# Side-chain replacements in a nanobody against an FHA domain-containing protein

The target is an FHA domain-containing protein from Comamonadaceae.

Target sequence: MDYEKTMLFKPGMALPKIANSRPAPLTPAAPLQADVKVLSGAAAGRQVSLVKVVTTIGKPGVAVASITKRHHGFVLAHVEGDEKPVLNGESITDVPVTLKDGDRIEVVGTTMLFIQR

Starting nanobody sequence: QVQLQESGGGLVQAGGSLRLSCAASGGTISRYGMGWFRQAPGKEREFVAASSRSGGSTYYADSVRGRFTISRDNAKNTVYLEMNSLKPEDTAVYYCAAEEDNDDGPLVELFVRFWGQGTQVTVSS

Backbone model:
């Protein structure tokens, strides 16, 4: 299928193309969607949607982690403080880690579940 | 950047009332779950009350339910906490808080994006 044609056309130009010789446009990939469900503490059961590019989690001046939305997934990173996030029972390093559905994250003593759909 | 400014704190006798205000600038509160936390000396900061982003739902800690009322006025960009039947154990610094993407439920301290500087409430016996 020859698709590239006509991007130089001015307003009002006729659209070119052999419509029935082109493959149907592919369905766009669904946007990445994920939540964090709080598992411990006073807010246990609360579910937070990860709709921003960067979501910060923690207490400024004590310990902060980030979850960053990328094209291919969500990335957990340490941002601030002596205490690094714990992922599935093991502290991460200063190297960001791609999250998987069902991962358990602990920040400042609070345990959370990463849910990706 | 949203800035939150609390006011209305002070000294009050047990059984009395206070109304706290939290004025926001640099952004609108309509985009946030808004609420209050408090921290008593030597204790962890704890959730007090929240108003959902839509303003349709409110949530309270068990220790204040029935005595405190949270409200918001999006046109004035302000959140209020009406505190009645105050007890000495309500003595604390009260913090206004904004949590992005909170549509329902109590605020989660670790997801609060903007904090006020706090206002002292002291309840004498």
């Amino acid at each position: 299928m020859d698709y590239e044609k006509t991007m130089l056309f001015k307003p009002g130009m006729a659209l070119p193309k052999i419509a029935n010789s082109r493959p149907a446009p592919l369905t766009p990939a669904a946007p990445l969607q994920a939540d964090v469900k709080v598992l411990s503490g006073a807010a246990a059961g609360r579910q937070v949607s990860l709709v921003k590019v960067v979501t910060t989690i923690g207490k400024p001046g004590v310990a902060v982690a980030s979850i960053t939305k990328r094209h291919h997934g969500f990335v957990l990173a340490h941002v601030e403080g002596d205490e690094k996030p714990v992922l599935n029972g093991e502290s991460i390093t200063d190297v960001p880690v791609t999250l998987k559905d069902g991962d358990r994250i602990e920040v400042v003593g609070t345990t959370m579940l990463f849910i990706q759909r | 950047q949203v800035q939150l400014q609390e006011s209305g704190g002070g000294l009050v006798q047990a059984g009395g009332s206070l109304r706290l205000s939290c004025a926001a600038s640099g952004g609108t509160i309509s985009r946030y779950g808004m609420g209050w936390f408090r921290q008593a000396p030597g204790k962890e900061r704890e959730f007090v009350a929240a108003s959902s982003r839509s303003g349709g739902s409110t949530y309270y800690a068990d220790s204040v339910r029935g005595r405190f009322t949270i409200s918001r006025d999006n046109a004035k960009n302000t959140v209020y906490l009406e505190m009645n039947s105050l007890k000495p154990e309500d003595t604390a610094v009260y913090y206004c808080a904004a949590e992005e993407d909170n549509d329902d439920g109590p605020l989660v301290e670790l997801f609060v994006r903007f904090w006020g500087q706090g206002t002292q409430v002291t309840v004498s016996s």

Every structure and every effect described here comes from a computed prediction of the interface, and none is measured.

## D104S+F111R

How should D104S+F111R rank against its parent, the starting design? Far below it in predicted binding. Both positions lie in the binder's CDR3 loop. D104 only grazes target R46, but F111 rests on a largely hydrophobic patch of the target's strands: V36, V48, T55, I57 and M112. The variant cannot be placed reliably on the target. A charge on that oily patch is the likelier culprit, though the two replacements are not separated.

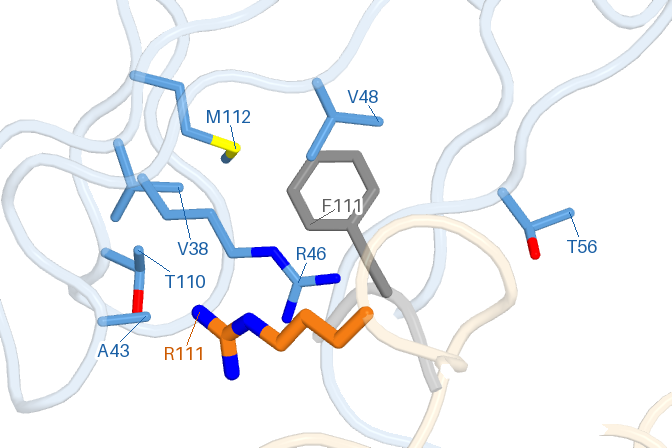
F111R, with the old side chain in gray, the new one in orange, and target residues including V38, V48 and M112 in blue. These views use one predicted model apiece and draw its polar contacts as dashes; some don't hold up in repeat predictions, and the text doesn't count them.

## G105S+F111L

Weaker or stronger: the binder with G105S+F111L? Much weaker, by prediction, and with no dependable binding geometry. Leucine keeps binder position 111 hydrophobic, but may cover the patch less fully than an aromatic ring. G105, also in CDR3, hardly meets target R46, yet glycine permits backbone turns that serine resists, so either replacement could be responsible.

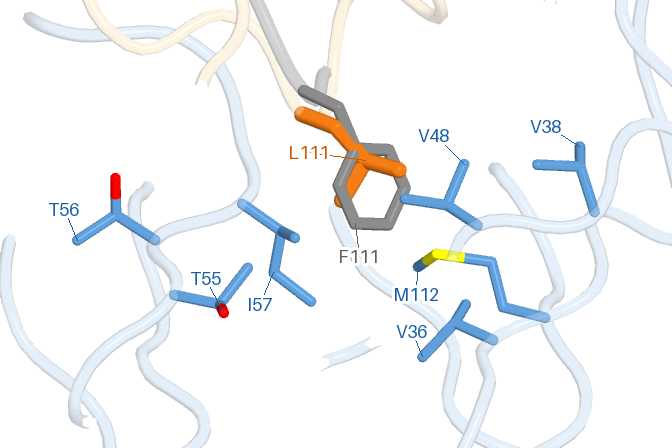
F111L beside target V36, V48, T55, I57 and M112.

## D101G+L110N

Should we consider D101G+L110N a downgrade from the parent? Yes, a predicted downgrade. In the parent's CDR3, D101 only brushes the target, while L110 lies against target I57, G58, K59, V107 and T110 and shares a backbone hydrogen bond with G58. The variant's placement is uncertain. A polar amide may suit this mostly nonpolar site poorly, and the new glycine may also loosen the loop.

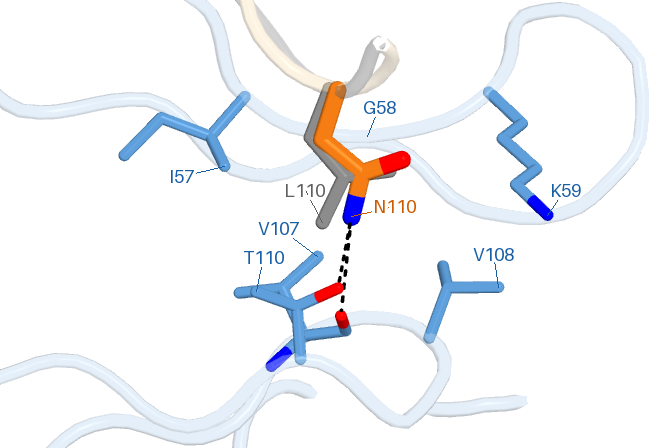
L110N beside target I57, G58, K59, V107 and T110.

## L110A

Would L110A compromise the binder's hold? Unlikely; the predicted hold stays about the same. Alanine keeps the backbone hydrogen bond to target G58 and still touches target T110, but gives up leucine's other packing. Elsewhere, binder F47, in the framework, meets target A42, binder P106 meets target A43, and binder D104 forms a salt bridge with target R46. These gains may offset the loss. The starting design remains the parent.

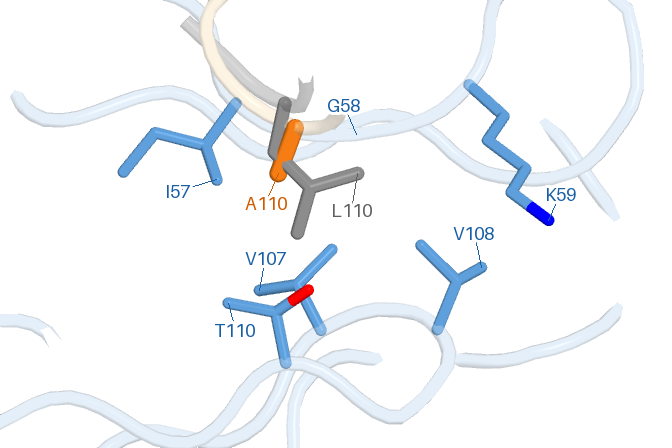
L110A beside target I57, G58, K59, V107 and T110.

## E109S

Suppose we introduce E109S: is binding predicted to drop? Yes, it is. This CDR3 glutamate only skims target G58 and K59, and the variant has no trustworthy pose, so the contacts do not explain the loss. One possibility is that a negative charge near the lysine helps even without close contact.

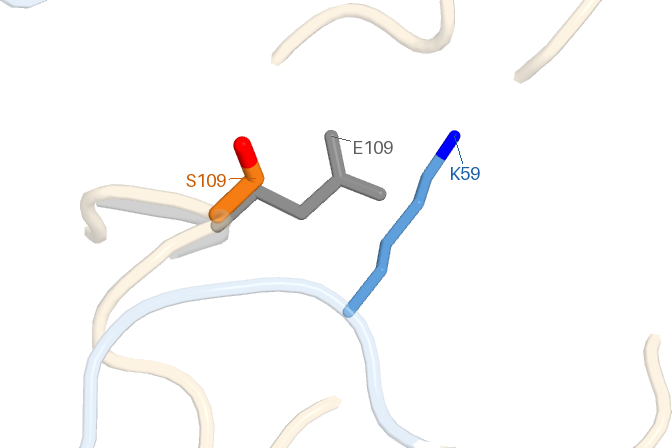
E109S beside target K59.

## V108I

Would you keep V108I or drop it? Keep it; predicted binding improves greatly. At this CDR3 position, valine and isoleucine both nestle against target V38, A43 and R46. Isoleucine is likewise branched near the backbone but has an extra carbon, which may fill the space better. Next door, binder E109 gains a salt bridge with target K59. This variant becomes the parent.

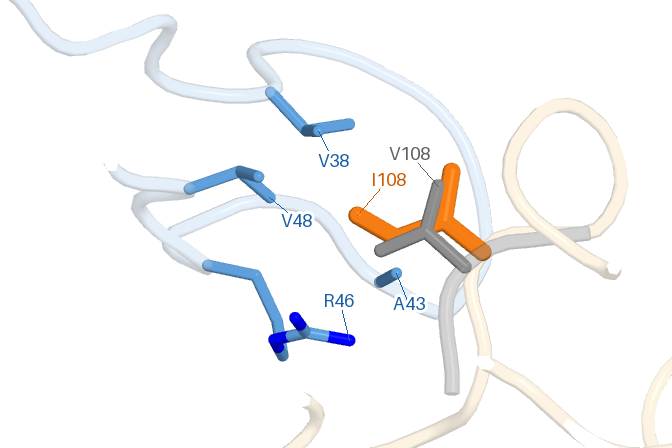
V108I beside target V38, A43, R46 and V48.

## G105R+I108S

Where does G105R+I108S rank against the new parent? Far below it in the prediction, with no reliable pose. Serine puts a small polar group where binder I108 fits against target V38, A43 and R46. Arginine replaces a flexible glycine and brings positive charge near target R46. Both are plausible liabilities, and this variant cannot tell them apart.

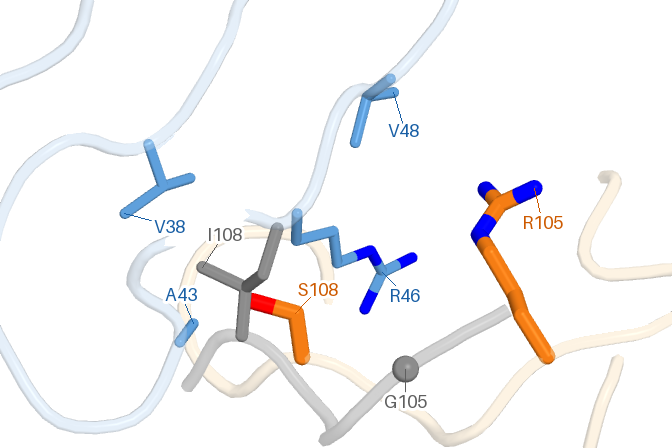
I108S and G105R beside target V38, A43, R46 and V48.

## D101N

Is the binder weaker or stronger with D101N? Neither, as modelled. Aspartate and asparagine each make only glancing contact with target V51, which suggests that the charge at this position contributes little. The parent is unchanged.

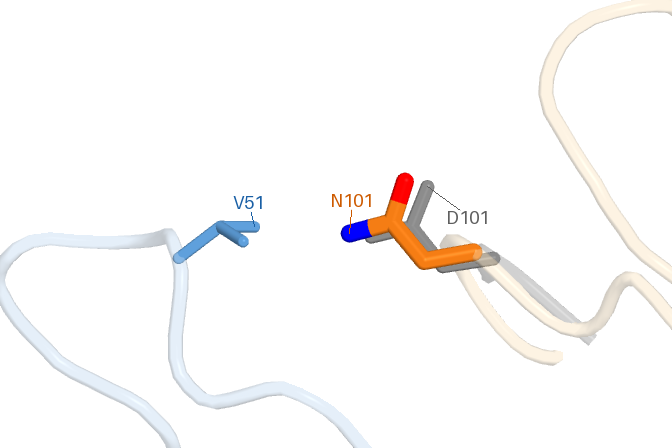
D101N beside target V51.

## D101N+L110V

Does D101N+L110V count as a downgrade? No, it is a large predicted upgrade. Binder N101 has no steady contact with the target, and D101N alone makes little difference, so L110V probably deserves the credit. Valine retains the packing with target I57, G58 and T110 and the backbone hydrogen bond to G58, while giving up leucine's contacts with target K59 and V107.

The contacts alone do not explain the gain. Valine favors an extended backbone, so it may steady the pairing with the target's strand while offering more nonpolar surface than alanine. Both replacements join V108I in the new parent.

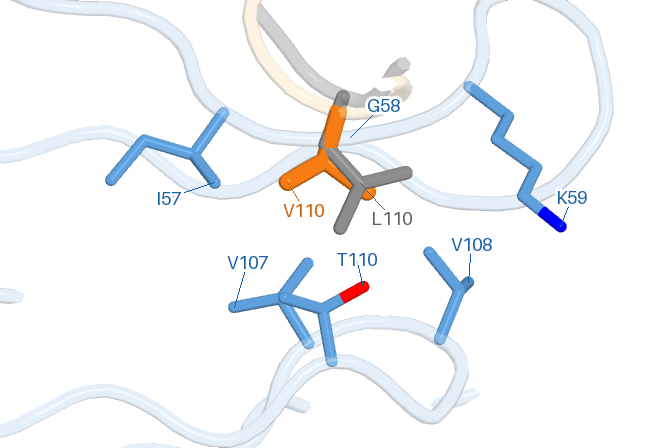
L110V beside target I57, G58, K59, V107 and T110.

## D104S+P106L

Is D104S+P106L likely to loosen the hold on the target? Yes, severely, according to the prediction. Binder position 104 scarcely reaches target R46 before or after. At CDR3 position 106, leucine preserves the backbone hydrogen bond to R46 but loses proline's fit against target A42 and A43. The binder shifts, and its F47 leaves target A42. Proline's rigid ring may hold this part of the loop in shape, although D104S could share the blame.

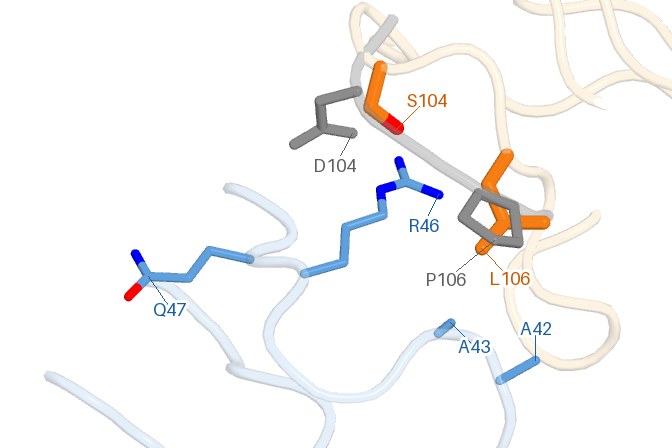
P106L and D104S beside target A42, A43, R46 and Q47.

## E99R

If we make E99R, is binding expected to fall? Yes, steeply. The parent's E99, in CDR3, forms a salt bridge with target R46, and arginine puts a like charge there instead. The pose moves, with binder F47 losing target A42 and binder P106 losing both A42 and A43. Turning attraction into repulsion appears to disturb the nearby packing too.

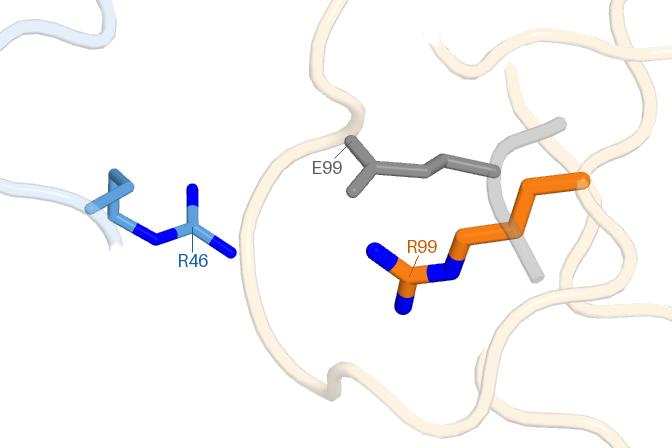
E99R beside target R46.

## E100Q

Keep E100Q, or drop it? Either way; computed binding hardly shifts. Glutamine loses the salt bridge from this CDR3 position to target K52 and retains only a faint contact. Meanwhile, binder N101 gains a backbone hydrogen bond to target R46. That bond may compensate, or the bridge may be worth little to begin with. The parent keeps E100.

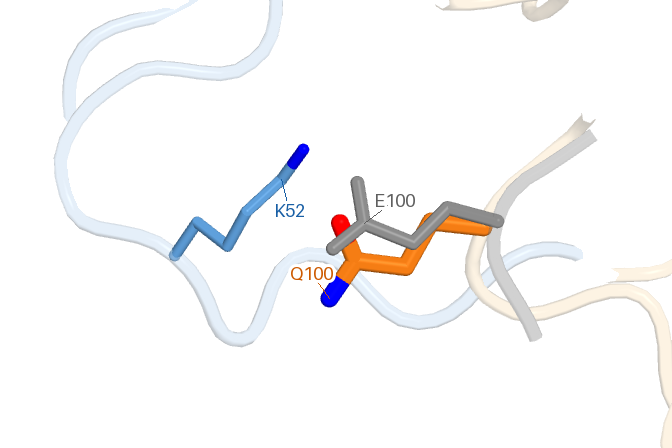
E100Q beside target K52.

## N102V

How does N102V rank against the parent? Below it in predicted binding. Both asparagine and valine lean on target R46 from this CDR3 position, so the contacts offer no clear explanation. A polar amide may be a better neighbor for the charged arginine, or may better suit the bend of the loop.

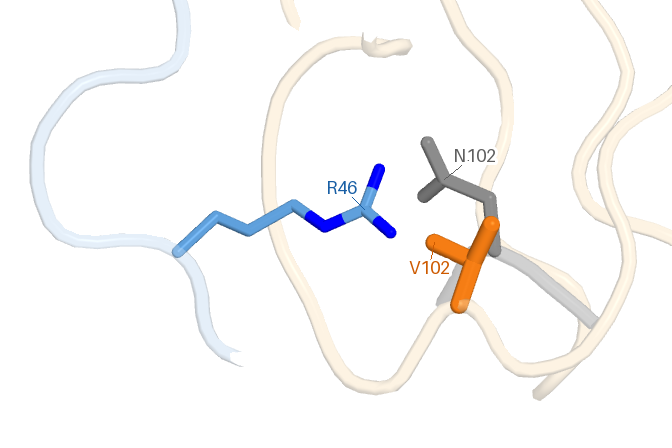
N102V beside target R46.

## E99Y+G105D

Stronger or weaker with E99Y+G105D? Far weaker, the prediction says, and no convincing pose emerges. Tyrosine cannot reproduce the salt bridge between binder E99 and target R46. Aspartate at binder position 105 might seem to offer R46 another partner, but it also removes glycine's backbone freedom. Either replacement, or both, could account for the result.

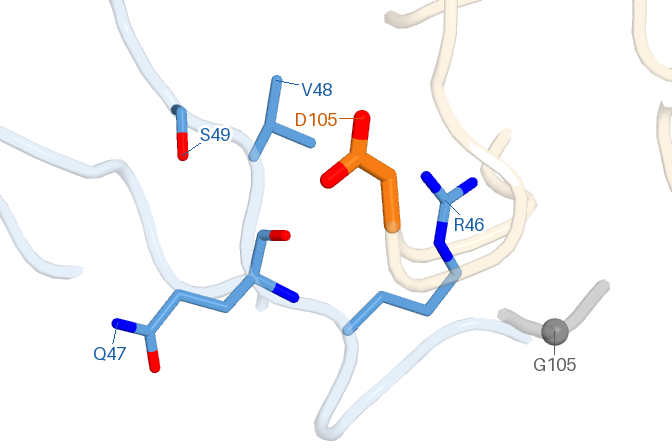
G105D, with the variant laid onto the parent's pose, beside target R46, Q47, V48 and S49.

## E109Q

Should E109Q be called a downgrade? Yes, in modelled binding it is one. In the parent, E109 lies against target K59 and forms a salt bridge with it, whereas glutamine merely brushes target G58 and K59. Because the two side chains are nearly the same size, the charge is probably what matters. That reading also fits E109S.

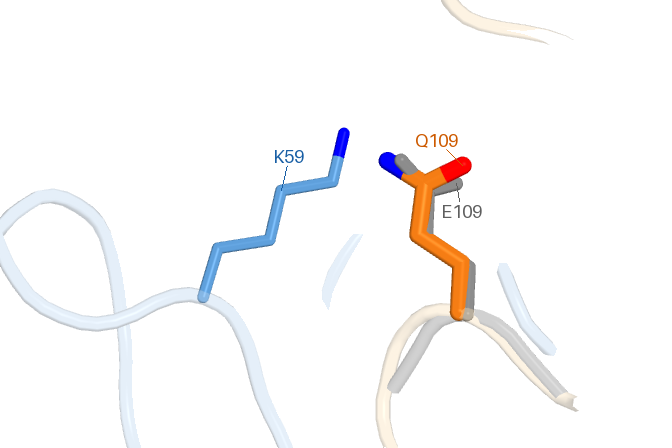
E109Q beside target K59.

## E99D+P106I

Would E99D+P106I compromise the binder's grip? Yes, it is predicted to. Aspartate keeps the negative charge but is shorter, and the salt bridge to target R46 disappears. Isoleucine retains the backbone hydrogen bond to R46 and the contact with target A43, but loses A42. Binder F47 also leaves A42, and binder E109 no longer packs against target K59. Shorter reach and altered loop shape may both contribute.

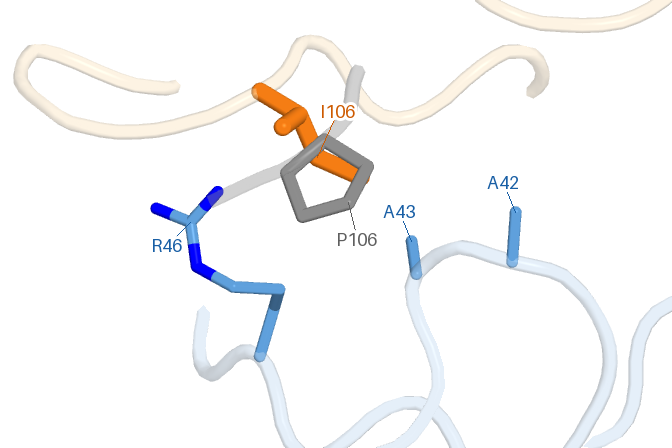
P106I beside target A42, A43 and R46.

## G105L+V110A

Assume G105L+V110A is introduced: is binding predicted to drop? Yes, sharply, and the variant cannot be positioned with confidence. Alanine trims the side chain that meets target I57, G58 and T110, while leucine adds bulk where glycine lies near target R46. Alanine at binder position 110 is tolerated in the starting design, which casts suspicion on G105L, but giving up valine's apparent advantage probably costs something too.

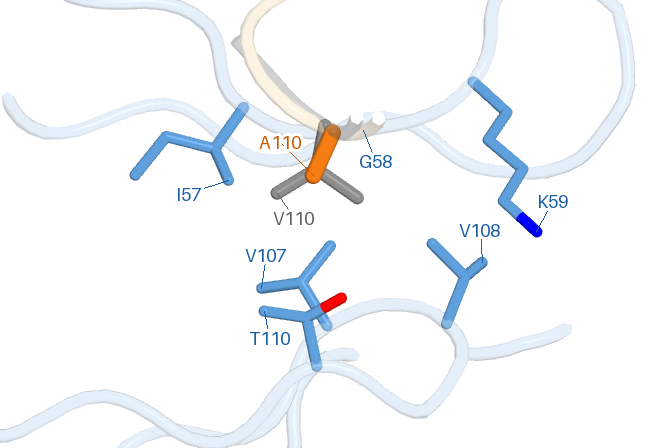
V110A, with the variant laid onto the parent's pose, beside target I57, G58, K59, V107 and T110.

## D101N+V108I+L110V and what the target wants

The best design overall carries D101N+V108I+L110V. It is predicted to bind far better than the starting nanobody, and its interface is modelled with confidence.

Final sequence: QVQLQESGGGLVQAGGSLRLSCAASGGTISRYGMGWFRQAPGKEREFVAASSRSGGSTYYADSVRGRFTISRDNAKNTVYLEMNSLKPEDTAVYYCAAEENNDDGPLIEVFVRFWGQGTQVTVSS

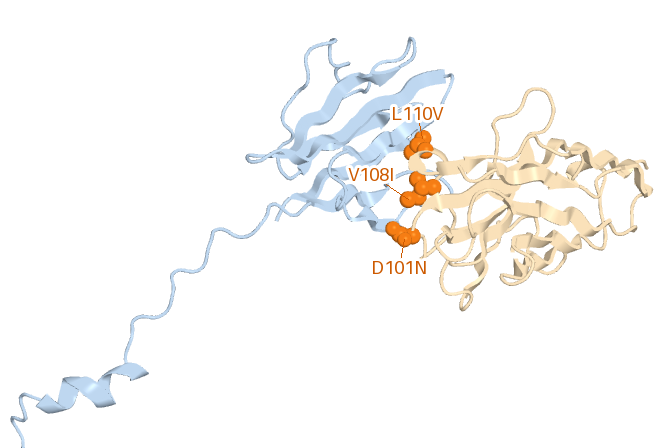
The whole final complex, with the target in pale blue, the binder in pale orange, and the side chains that differ from the start as orange spheres.

What, then, does this target want? The predictions favor a CDR3 that lays well-fitted hydrophobic side chains across its strands and adjoining loop. They prefer isoleucine at binder position 108, against target V38, A43 and R46, and valine at binder position 110, whose backbone pairs with target G58. The aromatic ring of binder F111 covers the patch around target V36, V48, I57 and M112. Shape seems to matter more than bulk, since one gain comes with a larger side chain and the other with a smaller one.

Around this core, the predictions favor glutamates at binder positions 99 and 109, facing target R46 and K59, and asparagine over valine at 102. The charges at binder positions 100 and 101 appear dispensable. Binder G105 and P106 are best left alone, with P106 and framework F47 resting on target A42, although the evidence for keeping that glycine and proline comes only from paired replacements.

The predictions argue against polar or charged side chains at the hydrophobic positions, a positive charge facing target R46, loss of the acid facing target K59, and replacements likely to reshape the loop at the binder's glycine and proline.